Target, 7,8-dihydroneopterin aldolase: MDKIFLQGMKFYAYHGVFEEENKLGQIFVVDVQLSLDLTEASETDELETTVNYGEAYHLIEEEMKESSKLLEHVAGRIAKSLFAHYNRVVALSVRITKENPPIAGHYDGVGIEINRTR

Starting nanobody, numbered sequentially along its chain: EVQLVESGGGVVQPGGSLRLSCAASGFEFSISPMYWYRQAAGIERELIAAIYYNGQILYVDSVKGRFTISRDNSENTMYLQMNSLRAEDTGLYYCATFNLDPLGTGLKYWGQGTLVTVSS

Backbone model:
Amino acid sequence: MDKIFLQGMKFYAYHGVFEEENKLGQIFVVDVQLSLDLTEASETDELETTVNYGEAYHLIEEEMKESSKLLEHVAGRIAKSLFAHYNRVVALSVRITKENPPIAGHYDGVGIEINRTR
Amino acid sequence: EVQLVESGGGVVQPGGSLRLSCAASGFEFSISPMYWYRQAAGIERELIAAIYYNGQILYVDSVKGRFTISRDNSENTMYLQMNSLRAEDTGLYYCATFNLDPLGTGLKYWGQGTLVTVSS
């Protein structure tokens, strides 16, 4: 299955269960892969046979603006939005990483990844 | 045992400066997120600043540009440099960190606070 990916998208947002997250915010890194058949686009060069990356970015950005307690919930909203907008997409993955959770430890971030099929 | 001890509070005129310290012991300071809070009389504690192990620093808007948070991992001490103090900055200042139990309730540890009075 062919893929389109949007990697390393950075958003300043307020997701989380802790006051420190909800009031101060932090950078969240979003990685999205869309699984679809790109054969027609690769042969015809027609824009309607693929996914507009700028449009997909905007859809993701809109979901990141509304805070959730759980990253799983944010990722779920992103998945639902992308499936609703792009009928050609048959599966997707959404990974969300928060850089500064209020958790002591030595890490670059903590996060989740969900995988969905239509 | 986690201990946090604030110091450096005092009485200062508007426009003045103070430097607060938070001495930490009983946990791995160098990898812990550290926070400053303040509490004015009759008001809930207010989060004002954070510093993370990776050097990232965040402030609430009301103190941005006037307060500077820092940490010295060799001394297990966090600092808050407060400049251009205003009457509304009067209050009890606390440092805080989170419980290191990865599966626990996420309880915060607090110091006893240090009093800052900005007298008009």
């Amino acid at each position: 299955m062919d893929k389109i990916f949007l990697q390393g998208m950075k958003f300043y947002a307020y997701h989380g269960v802790f006051e420190e997250e909800n009031k101060l915010g932090q950078i969240f890194v979003v990685d999205v892969q869309l699984s679809l058949d790109l054969t027609e686009a690769s042969e015809t060069d027609e824009l309607e046979t693929t996914v507009n990356y700028g449009e997909a970015y905007h859809l993701i950005e809109e979901e990141m603006k509304e805070s959730s307690k759980l990253l799983e919930h944010v990722a779920g909203r992103i998945a639902k939005s992308l499936f609703a907008h792009y009928n050609r997409v048959v599966a997707l993955s959404v990974r969300i990483t928060k850089e500064n959770p209020p958790i002591a430890g030595h890490y670059d971030g903590v996060g989740i990844e969900i995988n969905r099929t239509r | 045992e986690v201990q946090l001890v604030e110091s450096g509070g005092g009485v200062v005129q508007p426009g003045g400066s103070l430097r607060l310290s938070c001495a930490a012991s009983g946990f791995e300071f160098s990898i812990s997120p550290m926070y400053w809070y303040r509490q004015a009389a009759g008001i809930e504690r207010e989060l004002i600043a954070a510093i993370y192990y990776n050097g990232q620093i965040l402030y609430v808007d009301s103190v941005k540009g006037r307060f500077t948070i820092s940490r010295d991992n060799s001394e297990n001490t966090m600092y808050l440099q407060m400049n251009s103090l205003r009457a509304e900055d009067t209050g009890l200042y606390y440092c805080a960190t989170f419980n290191l139990d990865p599966l626990g309730t996420g309880l915060k540890y607090w110091g006893q606070g240090t009093l800052v009075t900005v007298s008009s």

All structures and changes in binding described here come from computation, not experiment.

What happens with L58A and Y59F in the binder's CDR2, where L58 rests against target L24 and Y59 only grazes it?

Result: The pair is predicted to strengthen binding, and this variant becomes the parent for further edits. A58 and F59 touch the target only lightly, while binder Y35 now meets target L24. A smaller residue at 58 may let the surfaces settle together, though neither edit is tested alone.

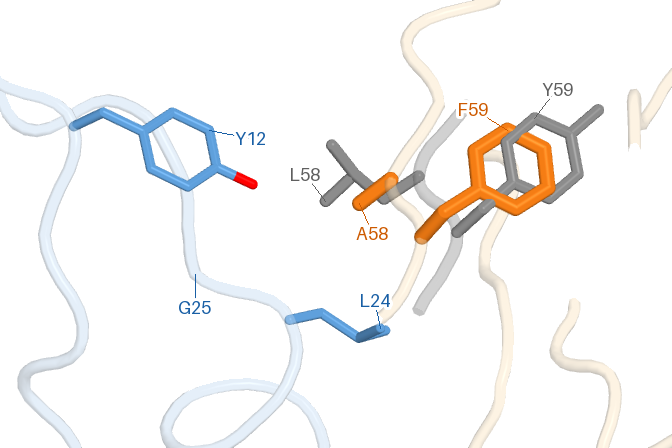
L58A and Y59F beside target Y12, L24 and G25, with old side chains gray, new ones orange and target residues blue. These views use one predicted model apiece and draw its polar contacts as dashes; the description keeps to bonds found in a majority of the models.

How does the binder fare with S32I in CDR1 and L103D in CDR3, given that S32 brushes target A104 and L103 has no lasting contact?

Result: Predicted binding weakens, so the parent stays. Neither new side chain gains a partner. Among other shifts, binder P33 loses target A104, and binder Y53 trades packing against target H106 for Y107. The bulkier I32 may nudge its neighbors, but D103 could also contribute.

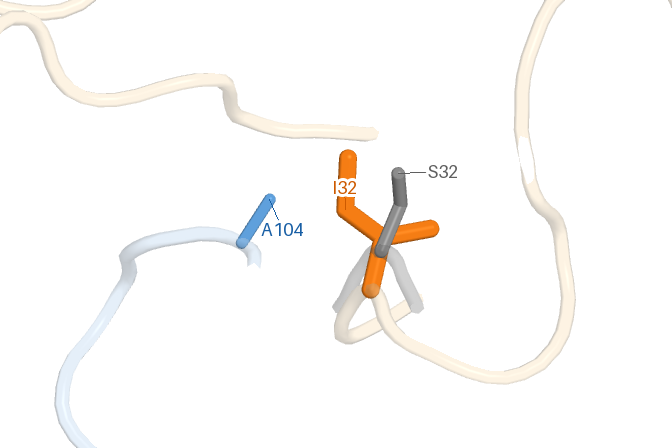
S32I beside target A104.

What does I31Q do in CDR1, where the binder's isoleucine lies against target A104, G105 and H106 and shares a backbone hydrogen bond with G105?

Result: It is predicted to weaken binding and is dropped. Q31 keeps the backbone bond but loses target A104, suggesting that a branched, nonpolar side chain fits this loop better than a flexible, polar one.

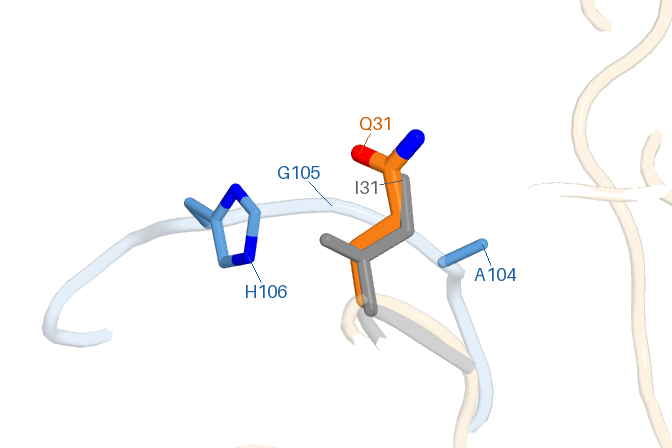
I31Q with target A104, G105 and H106.

What if the binder's CDR3 takes F98Y and G106L, where F98 contacts target F18, E20 and P102 and G106 has no steady partner?

Result: Together the edits are predicted to strengthen binding, and both carry forward. Y98 keeps the ring's contacts and adds a hydrogen bond to target E20, while L106 reaches target F18. Binder Y37 also bonds to target E19, though binder P33 and Y35 lose some packing. The added hydroxyl, the extra nonpolar cover or both may account for the gain.

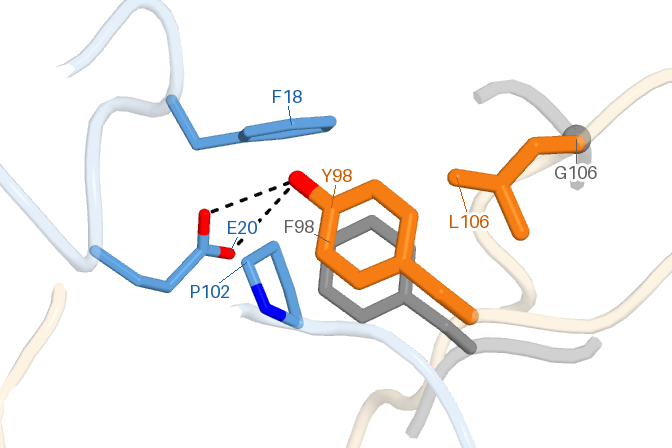
F98Y and G106L near target F18, E20 and P102.

How do I31S and Y98L compare with the parent, whose I31 lines target A104 to H106 and whose Y98 engages target F18, E20 and P102?

Result: This variant is predicted to bind more weakly and is set aside. S31 retains only target G105, and L98 gives up target F18 and the hydrogen bond to E20. Both smaller side chains cover less of the target, so either could be responsible.

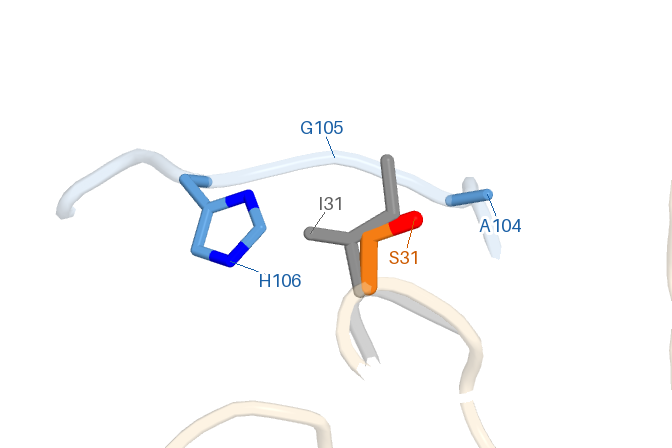
I31S alongside target A104, G105 and H106.

What comes of Q56K in CDR2 and L107P in CDR3, when binder Q56 hydrogen-bonds to target N100 and binder L107 makes no stable contact?

Result: These edits are predicted to weaken binding, and neither is kept. K56 swaps the hydrogen bond for a salt bridge to target E99, and binder L47 loses target E19. An exposed salt bridge may be worth little, or proline may strain CDR3 without touching the target.

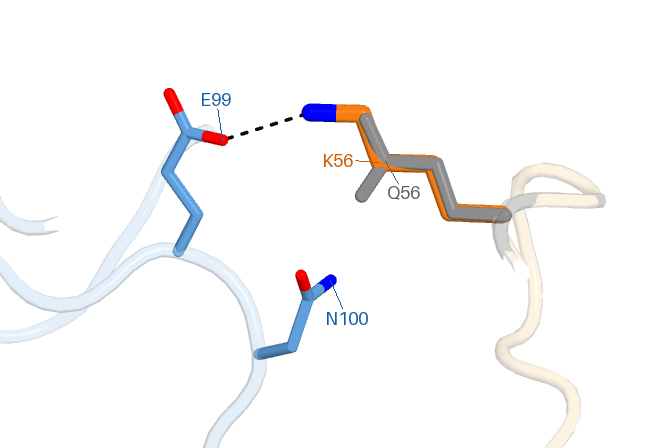
Q56K near target E99 and N100.

What about S30H in CDR1 and A50I in CDR2, where binder S30 has no regular partner and A50 just reaches target L24?

Result: Predicted binding weakens sharply, and the parent stands. H30 stays free, while I50 presses on target L24. Binder L47 shifts from target E19 to K23, and binder Y98 loses target P102, so the added bulk at 50 may wedge the interface out of position.

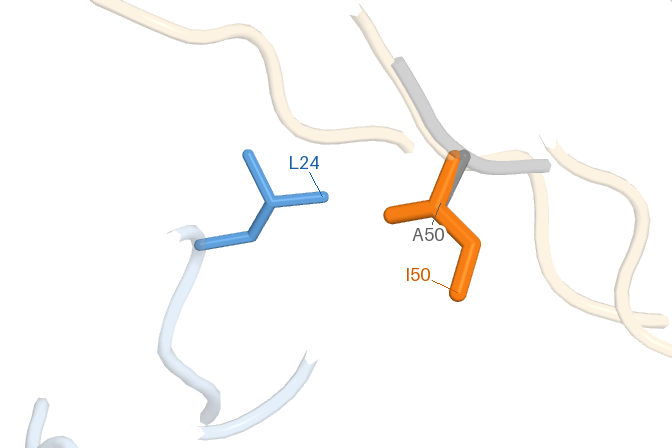
A50I next to target L24.

What follows from Y53P in CDR2, where the binder's tyrosine leans on target H106 and hydrogen-bonds to the backbone of target Y107?

Result: The edit is predicted to strengthen binding and joins the parent. P53 has no steady contact itself, but hydrogen bonds appear from binder E28, N54 and Q56 to target H106, N100 and E99, respectively. Proline may hold CDR2 in a shape that positions its neighbors better.

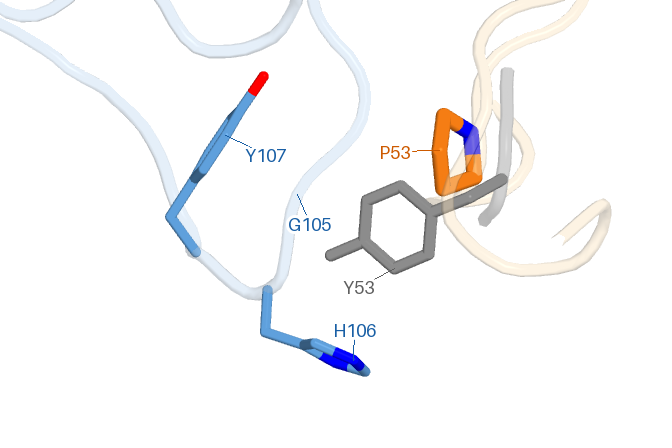
Y53P with target G105, H106 and Y107.

What is the effect of Y35V in CDR1, where the binder's aromatic ring lies against target E20?

Result: Valine is predicted to weaken binding greatly, so tyrosine stays. V35 falls short of the target, and binder P33 loses target P102 and I103. CDR3 picks up contacts with target F18 and A104, but these apparently cannot replace the ring's support.

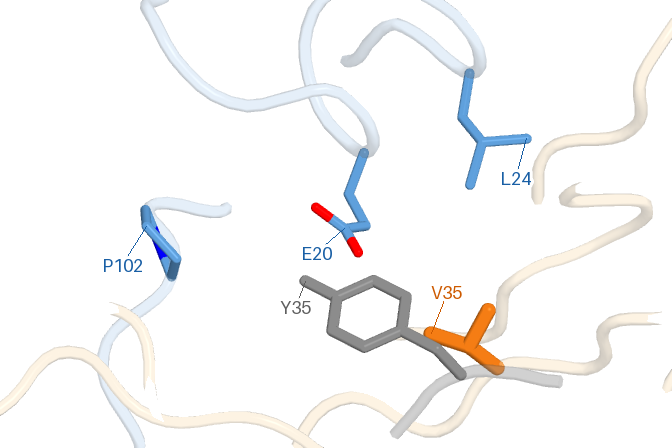
Y35V near target E20, L24 and P102.

How does binding respond to Y35K with A58Q, given that the parent's Y35 sits against target E20 and its A58 now nestles against target L24?

Result: A large loss of binding is predicted, and the variant is discarded. No reliable bound arrangement emerges, so contacts cannot explain the loss or assign it to either edit.

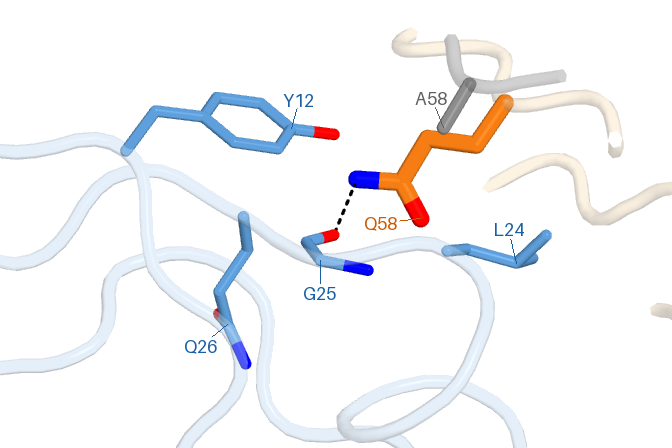
A58Q with target Y12, L24, G25 and Q26.

What does Y98L do alone, replacing the binder tyrosine that touches target F18 and P102 and hydrogen-bonds to E20?

Result: It is predicted to weaken binding, and Y98 remains. Leucine holds on to target F18 only. A new salt bridge from binder K108 to target E19 seems not to make up for the missing ring and hydroxyl.

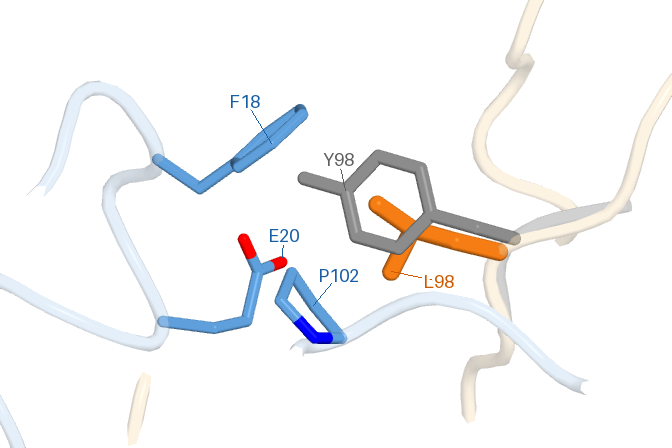
Y98L beside target F18, E20 and P102.

What if the binder takes S32R and A58W, where S32 skims target A104 and A58 abuts target L24?

Result: The combination is predicted to weaken binding severely and is not retained. Crowding by two large side chains is plausible, but the modelled complex is too uncertain to show it.

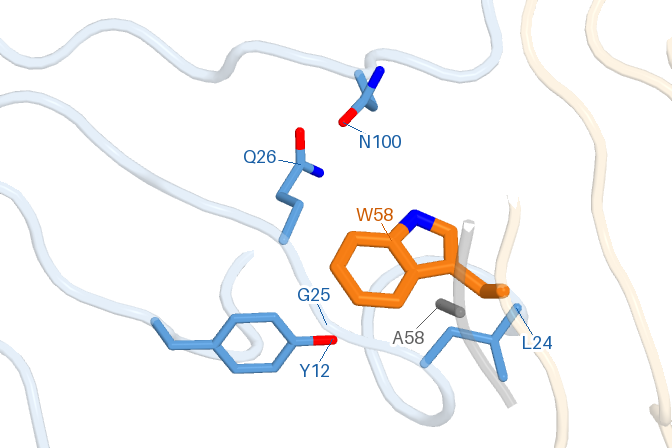
A58W with target Y12, L24, G25, Q26 and N100.

How do P33F in CDR1 and Q56S fare, when binder P33 fits against target P102 and I103 and binder Q56 hydrogen-bonds to target E99?

Result: Binding is predicted to be much weaker, leaving the parent in place. F33 spreads across target N100 to I103, while S56 loses contact. The hydrogen bonds from binder I31 to target G105 and from binder N54 to target N100 disappear. The large ring may prop the surfaces apart, although its effect is not isolated.

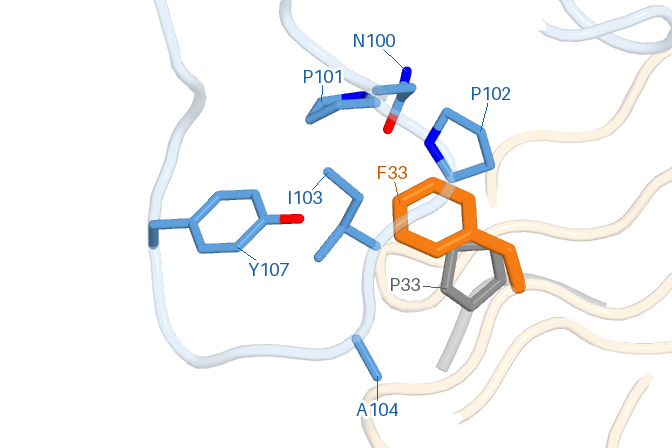
P33F beside target N100 through A104 and Y107.

What happens when Q56L alone replaces the binder glutamine bonded to target E99?

Result: Predicted binding is essentially unchanged, and the parent keeps Q56. Leucine lies against target Q26 and N100, and this packing may roughly offset the lost hydrogen bond.

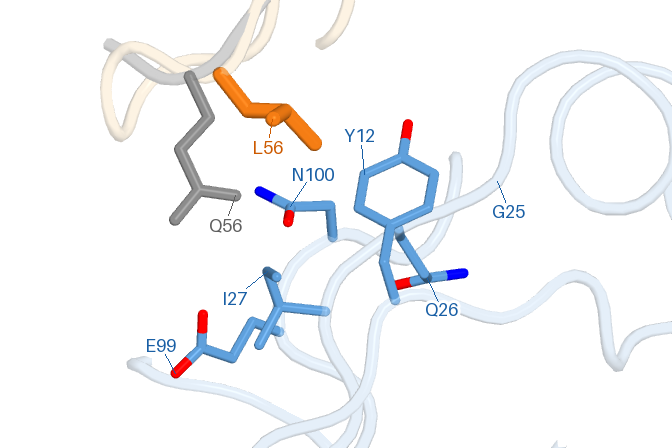
Q56L among target Y12, G25, Q26, I27, E99 and N100.

What about Y35G, which removes the binder side chain resting on target E20?

Result: Glycine is predicted to weaken binding and is not adopted. G35 has no steady contact, binder P33 loses target I103, and binder Y37 loses its bond to target E19. A new backbone bond from binder L100 to target P102 may be why the loss is milder than with valine.

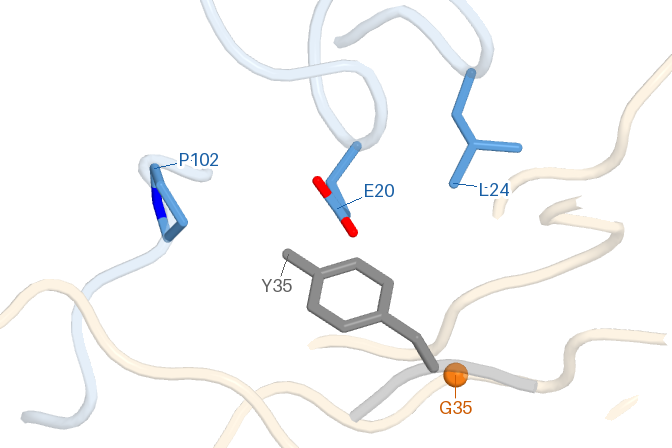
Y35G with target E20, L24 and P102.

What comes of pairing Y52Q in CDR2 with Y98L, where binder Y52 contacts target N100 and binder Y98 spans target F18, E20 and P102?

Result: The pair is predicted to weaken binding greatly, so both tyrosines stay. Q52 still meets target N100, but L98 keeps only target F18, and binder Q56 loses its bond to target E99. Since Y98L alone costs less, the ring at 52 probably matters too.

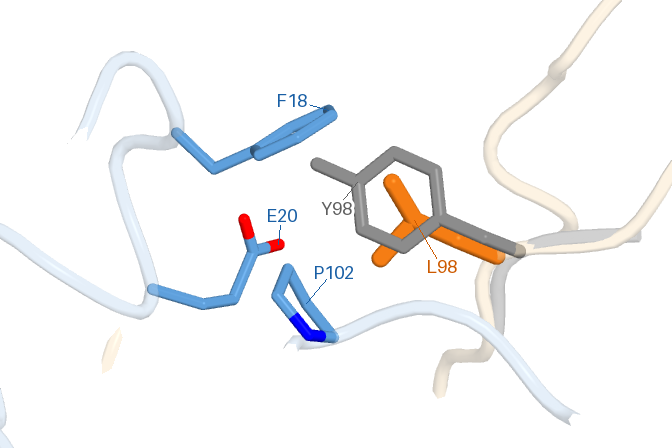
Y98L near target F18, E20 and P102.

What do I31T and F59H do, where binder I31 covers target A104 to H106 and F59 lightly touches target L24?

Result: Weaker binding is predicted, and the parent is retained. T31 preserves the backbone bond but loses target A104, H59 remains peripheral, and binder E28 loses its bond to target H106. Glutamine and serine at 31 also lose target A104, which points to T31 without ruling out H59.

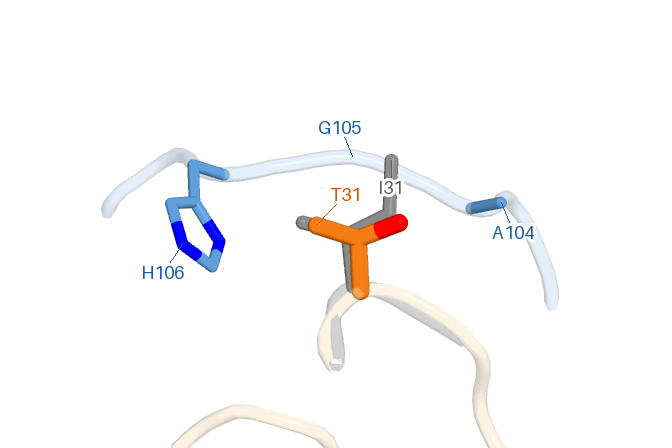
I31T beside target A104, G105 and H106.

The best design overall carries Y53P, L58A, Y59F, F98Y and G106L. It has a confidently modelled interface and is predicted to bind far more strongly than the start.

Final sequence: EVQLVESGGGVVQPGGSLRLSCAASGFEFSISPMYWYRQAAGIERELIAAIYPNGQIAFVDSVKGRFTISRDNSENTMYLQMNSLRAEDTGLYYCATYNLDPLGTLLKYWGQGTLVTVSS

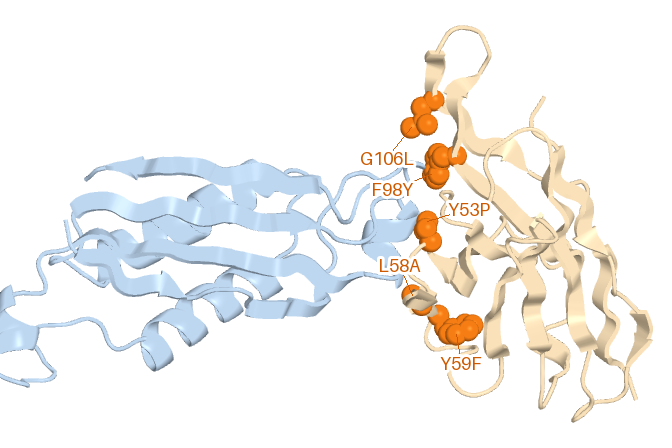
The final complex, with the target pale blue, the binder pale orange and side chains that differ from the start as orange spheres.

What does this target want from a binder? The predictions favor aromatic and nonpolar packing, edged with hydrogen bonds, around target F18 to L24. Binder Y35 and Y98 lie against target E20, which also takes hydrogen bonds from binder Y37 and Y98 and a salt bridge from K108. Binder L106 covers target F18, while binder L47 and a small A58 accommodate target L24.

Along the target loop from E99 to H106, the predictions favor a binder with I31 and its backbone hydrogen bond, a compact P33 and an aromatic Y52. Proline at binder position 53 appears to help other residues form hydrogen bonds, and position 56 accepts glutamine or leucine.

They disfavor replacing the binder's rings at 35 and 98 with nonaromatic residues, or making 31 polar. Added bulk at binder positions 32, 33, 50 and 58 also looks best avoided, though that evidence comes only from paired edits. A larger side chain can gain contacts of its own while the interface around it loses others.